The target was a plasmid stabilization system protein from Pseudomonadota.

Target sequence: MRLLWRPSAEEDRRAIFLYIATDNIAAAEALDDRIASCARQLLDFPGSGREGRISNTRELVIPGTRYLIVYSASQETTEIIRVLHTAQKWPPDEDSPEN

Starting nanobody, numbered sequentially along the chain: QVQLVESGGGLVQAGGSLRLSCAVSGRNVSNYPMGWFRQAPGKEREFVATIIRGDRYTLYADSVKGRFTISRDTAKNMVFLQMNSLKIEDTALYYCAVRLRAEGSSFLQAENYDYWGQGTQVTVSS

Predicted complex (target, then binder):
């Protein structure tokens, strides 16, 4: 069983860390550790997230935080697709009714 | 209690390279943020680069992105700055610093770093 991080998810992690760490390094480190821990737990419990808003994905809210992990899981691989703040619009709507 | 000693500065022609080293004694700092700052004559000290969470995250000033690389050797308690494609405006006294406190504001601000080296001079000539 393998844990894979899509480049988009790695960039999400980096952006989240740097955003928080400019004000609170300890909080940024704790969240980064929790993101990694939750992603690793999906290897053992791939069904712990809910059915995702994008087909063939699942979403796990990271307990005690306002972040969620978007992932997919197969017999051999759990792939982390994004790490998002729950206030972020997801999925992105390219056809959103803009003014 | 913590001492930082920079080395590797010198005179170099524009377009050349230098590698700065920072040796830390008194305490293992491999898991603490470390950064490089520089100060040219008559100017304020400016942020150059920082390395965070061991070597997992790095941040660079826009003026050095793509030319400088910060790294660390945790076994030797050292941090490095590889400087490539040097320009005359890179001429400055370069300092390394470490931040031991968990709270505070931006990595970009010198006042948020607890211990400093004496600096090593980098002079870039045309």
């Amino acid at each position: 069983m393998r844990l894979l991080w899509r480049p988009s998810a790695e960039e999400d992690r980096r952006a989240i860390f740097l955003y928080i760490a400019t004000d609170n390094i300890a909080a940024a480190e704790a969240l980064d550790d929790r993101i990694a821990s939750c992603a690793r737990q999906l290897l053992d419990f791939p069904g712990s997230g809910r059915e995702g808003r994008i087909s063939n994905t699942r979403e796990l809210v990271i307990p005690g935080t306002r972040y969620l992990i978007v992932y997919s899981a197969s017999q051999e691989t759990t792939e982390i697709i994004r790490v998002l703040h729950t206030a972020q619009k997801w999925p992105p709507d390219e056809d959103s009714p803009e003014n | 209690q913590v001492q930082l000693v920079e080395s590797g500065g010198g005179l170099v022609q524009a377009g050349g390279s230098l590698r700065l080293s920072c040796a830390v004694s008194g305490r293992n700092v491999s898991n603490y943020p470390m950064g490089w700052f520089r100060q040219a004559p008559g100017k304020e000290r400016e942020f150059v680069a920082t390395i965070i969470r061991g070597d997992r995250y790095t941040l660079y000033a826009d003026s050095v992105k793509g030319r400088f690389t910060i790294s660390r050797d945790t076994a030797k308690n050292m941090v490095f700055l590889q400087m490539n494609s040097l320009k005359i405006e890179d001429t400055a006294l370069y300092y390394c610093a470490v931040r031991l406190r968990a709270e505070g504001s931006s990595f970009l601000q010198a006042e948020n770093y607890d211990y400093w080296g004496q600096g090593t001079q980098v002079t870039v000539s045309s």

Every structure and binding outcome here was predicted by computation, and none was measured.

The first trial was S105K, in the binder's CDR3, where the serine only grazed target A21, T22 and D23. The swap was predicted to leave binding about unchanged, so the starting design remained the incumbent, the design to beat. The lysine kept just a light contact with T22 and formed no salt bridge with the acidic D23.

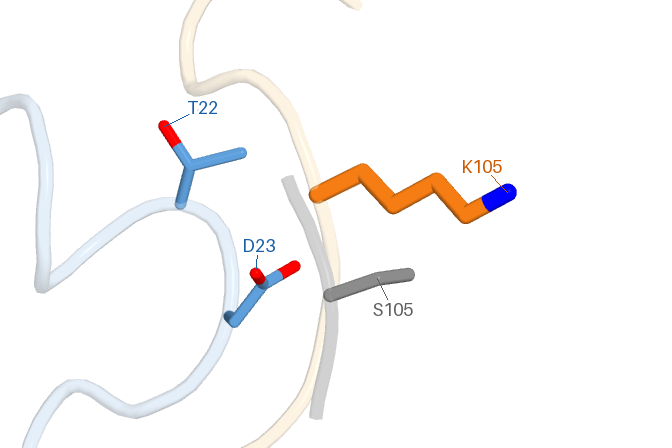
S105K near target T22 and D23, with the old side chain in gray, the new one in orange and the target's residues in blue. Each close-up shows one of several predicted models, with close polar atoms joined by dashes; the text goes by what most predictions agree on, which may be fewer bonds.

The second trial combined N31I and F107T. In CDR1, N31 had brushed target E29, while F107 in CDR3 had rested against target A21 and I25. Under this variant, the modelled interaction was disfavoured, and both swaps were dropped. No reliable placement on the target emerged, and the decline could not be assigned to either swap alone.

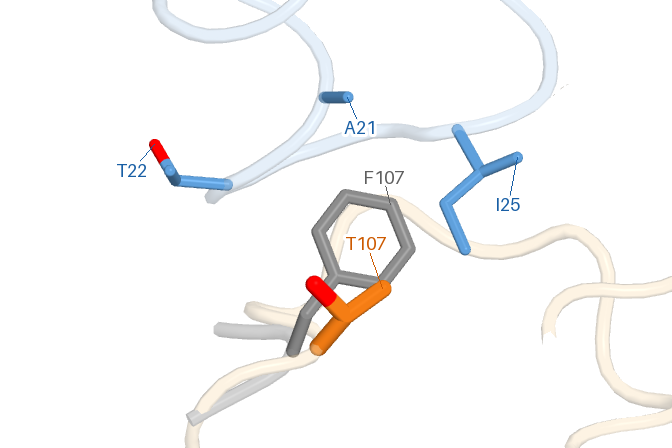
F107T with target A21, T22 and I25, the variant superimposed on the earlier design's pose.

R56Y replaced a CDR2 arginine that formed a salt bridge with target E10 while lying near the like-charged target R13. Predicted affinity declined from the incumbent's, and the variant's binding position was uncertain. A neutral tyrosine would remove any repulsion from R13, but the attraction to E10 had probably been worth more.

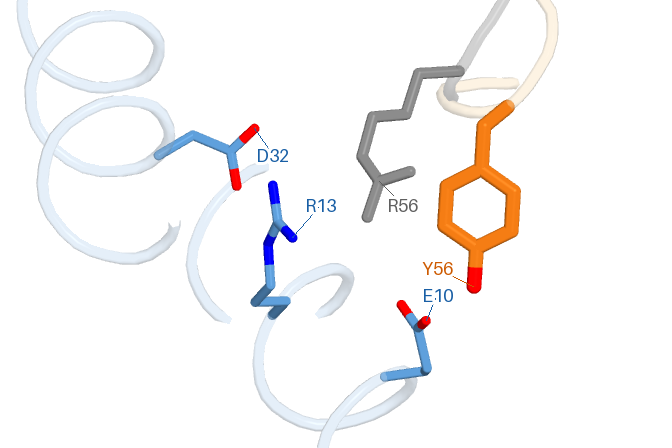
R56Y with target E10, R13 and D32, the variant superimposed on the earlier design's pose.

Next came Y57W, also in CDR2. The tyrosine lay against target R14, F17 and D32 and made a hydrogen bond to D32. The swap weakened predicted binding and left no dependable model of the complex. Tryptophan is aromatic too, but it is bulkier and lacks the hydroxyl, so it may have been unable to fit the same space and still reach D32.

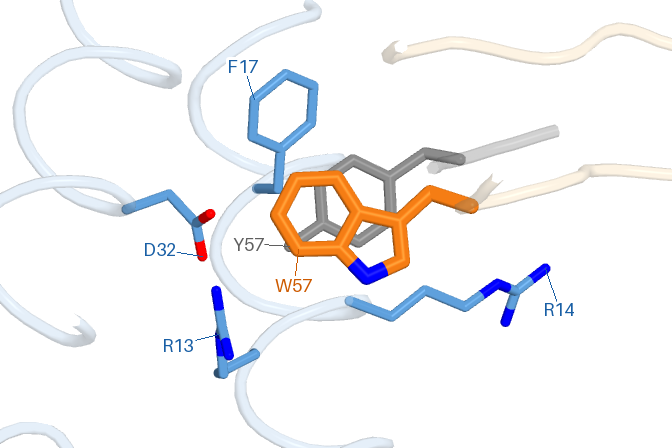
Y57W among target R13, R14, F17 and D32.

G104E added an acidic side chain to CDR3 where glycine had skimmed target T22, D23 and N24. The computed interaction was less favourable, and the variant found no convincing position on the target. The glutamate may have been repelled by D23, or the loop may have needed the backbone freedom of glycine.

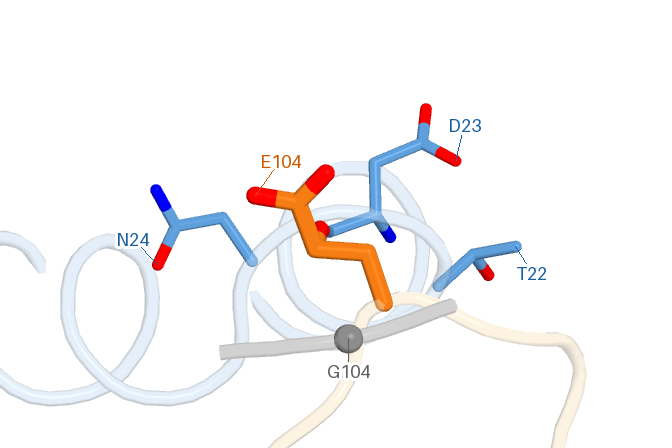
G104E beside target T22, D23 and N24.

I52A shortened the CDR2 side chain that leaned on the ring of target F17. Expected affinity fell below the incumbent's, and the complex could not be modelled with confidence. A single methyl group was probably too small to cover F17, an exposed nonpolar side chain that a binder would gain from burying.

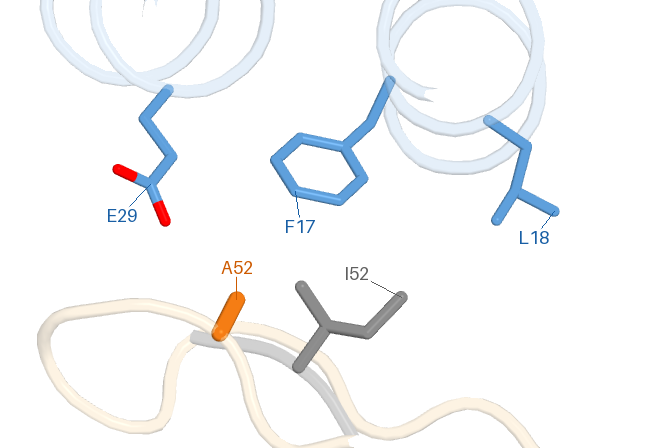
I52A with target F17, L18 and E29.

S105T returned to the serine at the fringe of target A21, T22 and D23. It made no appreciable difference to predicted binding and was not kept. The threonine lightly met target T22, D23 and I25, while binder R53 lost a hydrogen bond to the backbone of target E29. As with lysine, the side chain seemed too loosely engaged to matter.

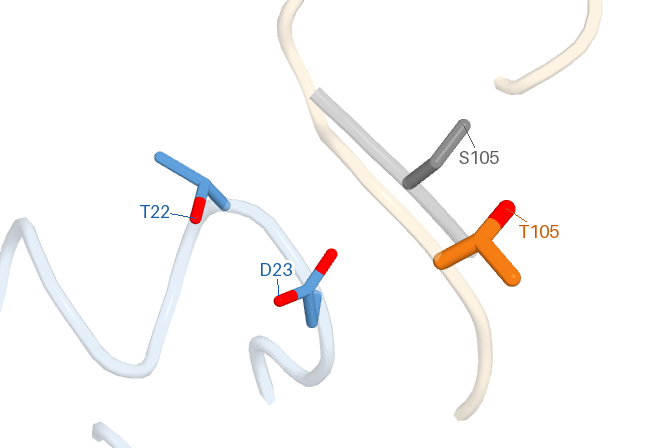
S105T near target T22 and D23.

I52F put an aromatic ring in place of the isoleucine that contacted target F17. The modelled interaction was favoured, and this variant became the incumbent. The phenylalanine kept the contact with F17 and extended it to the neighbouring target L18, although binder R53 again lost its hydrogen bond to the E29 backbone. Together with the alanine result, this suggested that covering more of the helix's nonpolar face was rewarded.

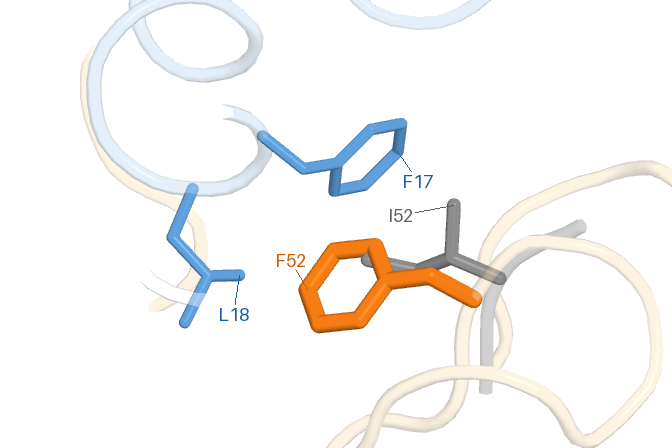
I52F against target F17 and L18.

Y57T was tried on this new background, where the tyrosine nestled among target R13, R14, F17 and D32 and hydrogen-bonded to R13 and D32. Predicted affinity dropped steeply, with no trustworthy arrangement of the two proteins. Threonine retains a hydroxyl but has neither the ring nor the reach. Since tryptophan had also fared worse, the site appeared to need tyrosine's particular combination of a flat ring and a polar tip.

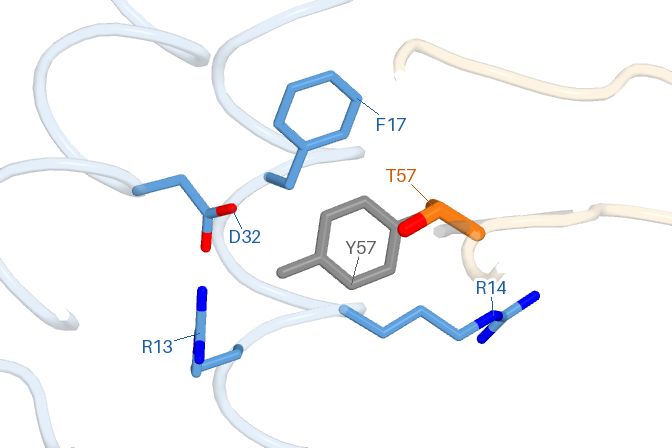
Y57T with target R13, R14, F17 and D32, the variant superimposed on the earlier design's pose.

P33M exchanged a CDR1 proline that sat against target I25. Computed binding stayed about the same, and the proline was retained. The methionine made only glancing contact with I25. Binder R53 gave up its packing against target F17 and E29 and moved a salt bridge from D32 to E29, while binder R56 settled against F17 and E29. These losses and gains apparently cancelled.

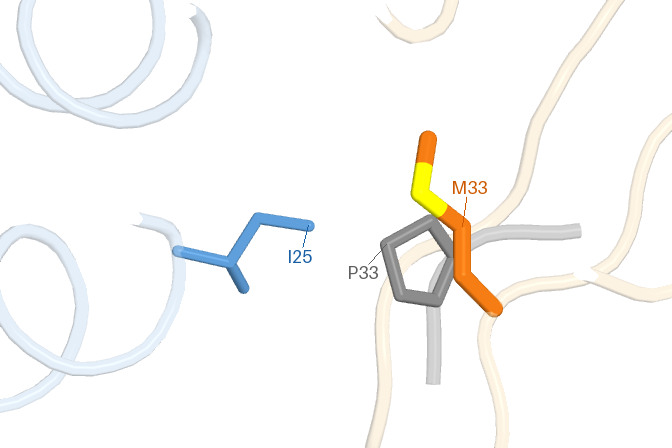
P33M beside target I25.

R53F altered a CDR2 arginine that lay along target F17, E29 and D32 and formed salt bridges with D32 and D33. The predicted interaction was strongly disfavoured, and no binding position could be assigned securely. Phenylalanine might have supplied packing, but it offered no charge to this cluster of carboxylates, which was the likely cause.

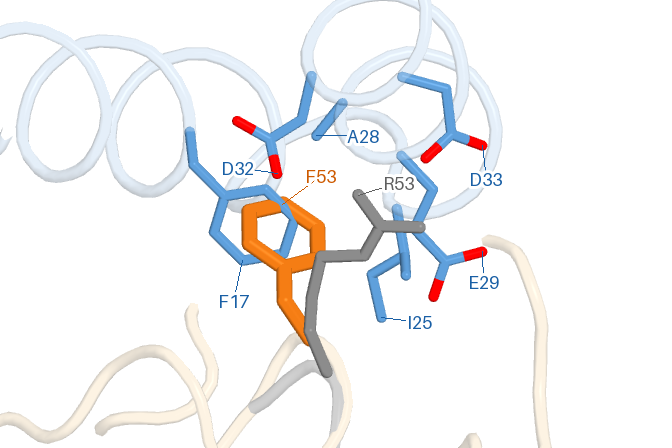
R53F with target F17, I25, A28, E29, D32 and D33, the variant superimposed on the earlier design's pose.

R56H revisited the arginine that paired with target E10 close to R13. Expected affinity fell far below the incumbent's, and the model of the complex was unreliable. Histidine is shorter than arginine and mostly uncharged at neutral pH. Like tyrosine before it, it was probably a poor substitute for a long, positive side chain within reach of the target's acidic groups.

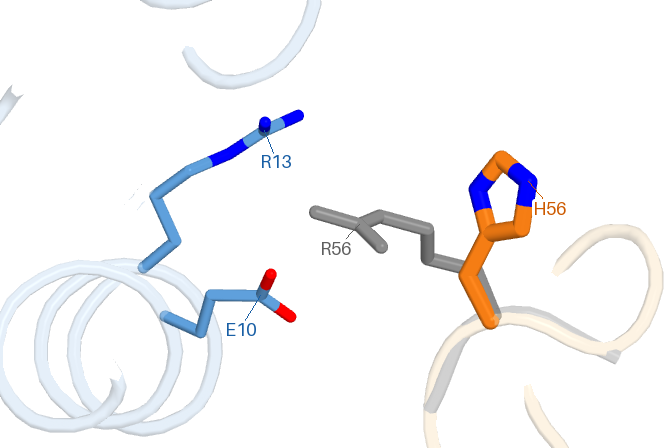
R56H with target E10 and R13, the variant superimposed on the earlier design's pose.

P33Y offered a second replacement for the proline against target I25. Predicted binding was essentially unchanged, and the incumbent stood. The tyrosine contacted target I25 and E29 and hydrogen-bonded to E29, binder R56 gained a salt bridge with target D33, and binder L59 reached target L18. However, R53 rearranged as it had with methionine, losing packing and trading D32 for E29. Attractive new contacts thus seemed to be offset by those they displaced.

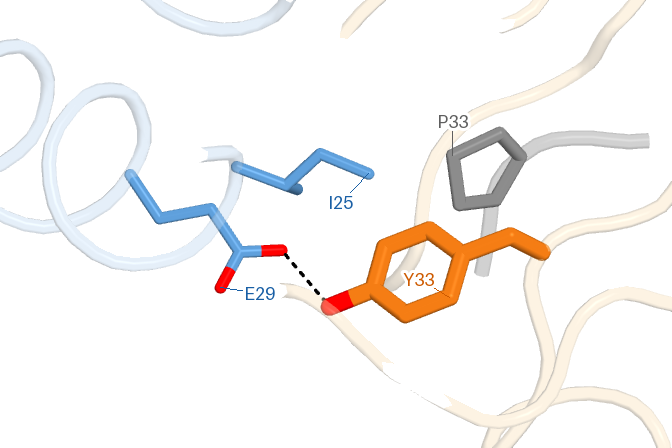
P33Y with target I25 and E29.

R53N placed a short, neutral amide where the arginine had bridged to target D32 and D33 and lain against F17 and E29. The modelled interaction was much less favourable, and the variant's placement was doubtful. Neither a polar nor an aromatic replacement had served, whereas the position 33 variants had tolerated a change in the arginine's acidic partners. Positive charge reaching the cluster probably mattered more than any single pairing.

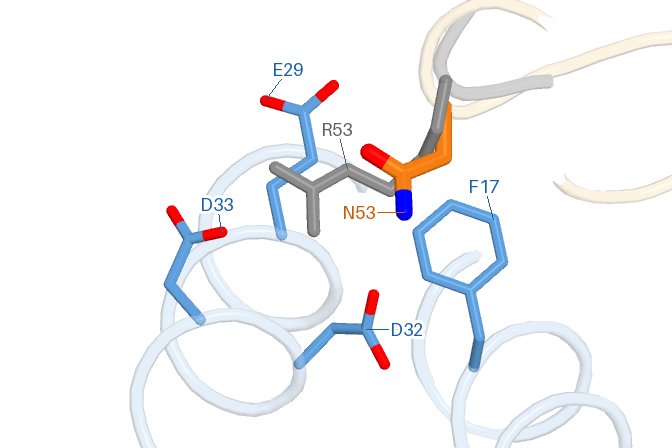
R53N with target F17, E29, D32 and D33, the variant superimposed on the earlier design's pose.

The following trial paired S105D with F107A in CDR3. In the incumbent, S105 grazed target T22 and F107 rested on target A21. Predicted affinity improved greatly, and the double variant became the incumbent.

The binder had shifted on the target. D105 now made a backbone-to-backbone hydrogen bond with target I25, and A107 made one with A21 while its methyl group met I25. Binder F52 extended onto target A21 and I25, and binder L59 onto L18. In exchange, binder R53 lost its F17 contact and D32 salt bridge, and binder T58 lost a backbone hydrogen bond to target R14. Removing the bulky ring may have let the loop approach closely enough to pair backbones, but neither swap was tried alone, so the gain belonged to the pair.

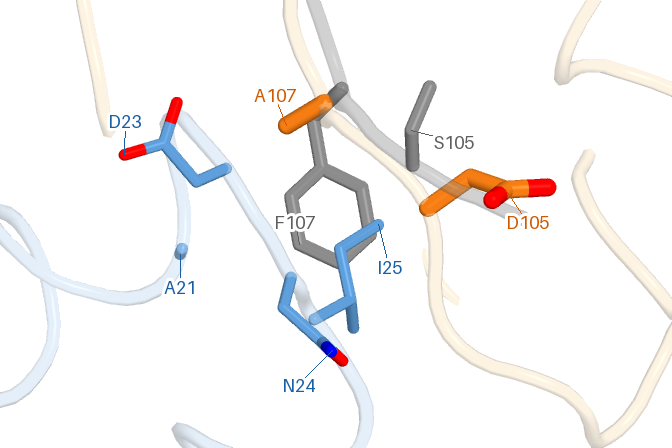
F107A and S105D with target A21, D23, N24 and I25, the old binder superimposed on the new pose.

D105K then reversed the charge of the aspartate whose backbone bonded to target I25. Computed binding was about the same, so the aspartate stayed. The lysine preserved the hydrogen bond, as might be expected of a contact made by main-chain atoms. This suggested that the preceding gain had not depended on negative charge at position 105.

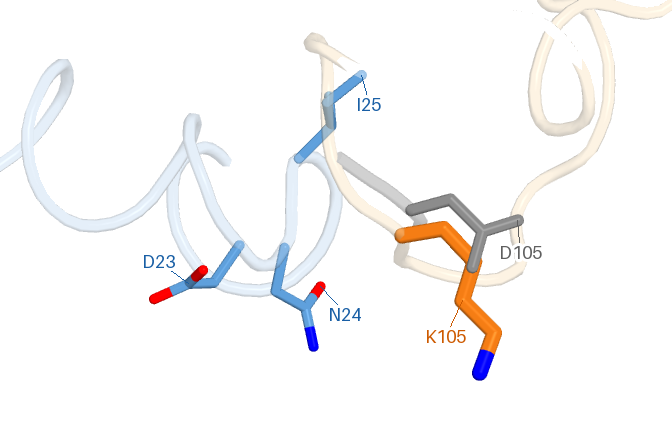
D105K with target D23, N24 and I25.

T58G removed a CDR2 side chain that by now only brushed target L18. The predicted interaction was favoured, and the variant took over as the incumbent. The glycine itself had only faint contact with target R14 and L18. Elsewhere, binder R53 recovered its packing against target F17, its hydrogen bond to the E29 backbone and its salt bridge with D32, while binder P33 lost its packing against target I25. The benefit was probably indirect, with a smaller, more flexible residue letting CDR2 settle against the target.

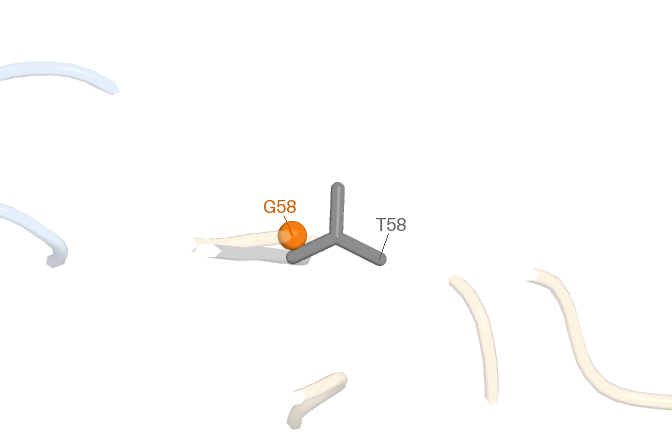
T58G, with no target residue close enough to be drawn.

N31G changed a CDR1 asparagine that had no consistent contact with the target in this incumbent. Expected affinity showed no real departure, and the swap was not adopted. The glycine made no consistent contact either, as befitted a position outside the working interface.

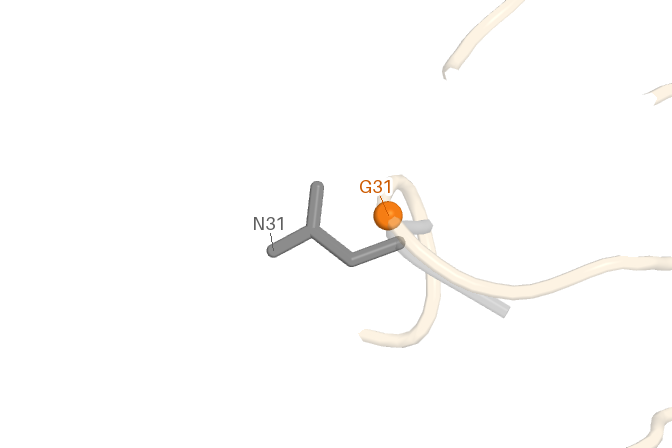
N31G, with no target residue close enough to be drawn.

R99V shortened a CDR3 arginine that lay against target I25. It left predicted binding about where it was, and the arginine was kept. The valine hardly reached I25, while binder R56 gained a salt bridge with target D32. Either this made up for the lost packing, or R99 had contributed little, since binder F52 and A107 also covered I25 in the incumbent.

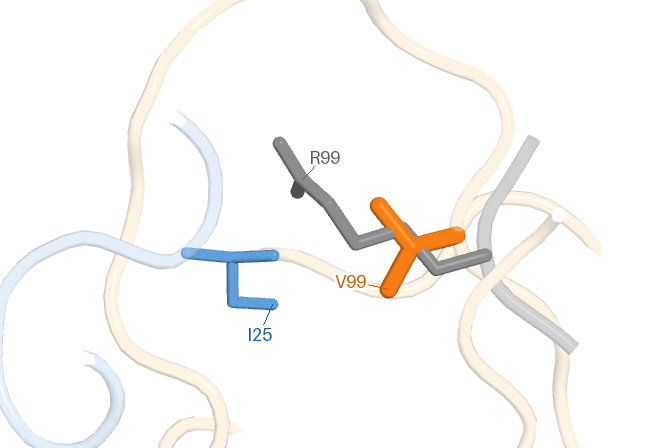
R99V beside target I25.

The best design overall carried I52F, T58G, S105D and F107A. Its predicted binding was far better than that of the starting nanobody, although its interface was modelled with only moderate confidence.

Final sequence: QVQLVESGGGLVQAGGSLRLSCAVSGRNVSNYPMGWFRQAPGKEREFVATIFRGDRYGLYADSVKGRFTISRDTAKNMVFLQMNSLKIEDTALYYCAVRLRAEGDSALQAENYDYWGQGTQVTVSS

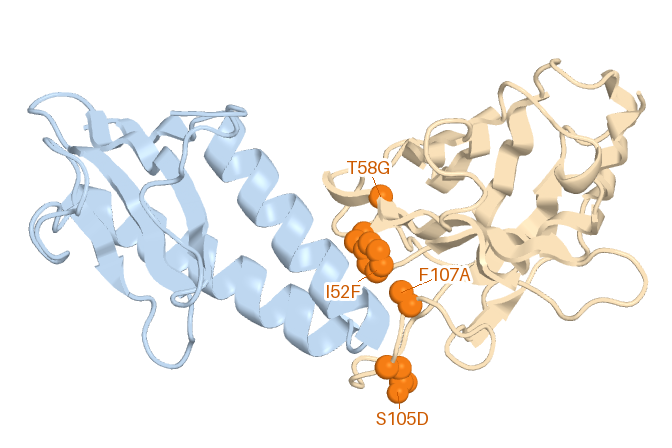
The whole final complex, with the target in pale blue, the binder in pale orange and the side chains that differ from the start as orange spheres.

For this target, the predictions favoured a binder whose CDR2 matched both the nonpolar and the acidic parts of a largely helical surface. A large hydrophobic side chain at binder position 52, with phenylalanine the best tried, covered target F17, L18, A21 and I25, helped by binder L59 against L18 and T22. Arginine at 53 engaged target D32 and D33, and tyrosine at 57 lay against R14 and F17 while hydrogen-bonding to D32. Arginine was also preferred at 56, although that was tested only before the binder shifted, and its E10 salt bridge was absent from the final model. Glycine at 58 appeared to help these neighbours into place.

In CDR3, the predictions favoured a close main-chain fit, with binder residues 105 to 107 hydrogen-bonding to the backbone of target A21, T22, D23 and I25, and binder L108 resting against T22. That arrangement arrived with alanine at 107 and aspartate at 105, though lysine served about as well at 105. The swaps tried singly at 31, 33 and 99 offered no gain. The changes the predictions advised against were removing the positive charge at 53 or 56, replacing the tyrosine at 57, shrinking the side chain at 52, and putting glutamate at 104 beside target D23.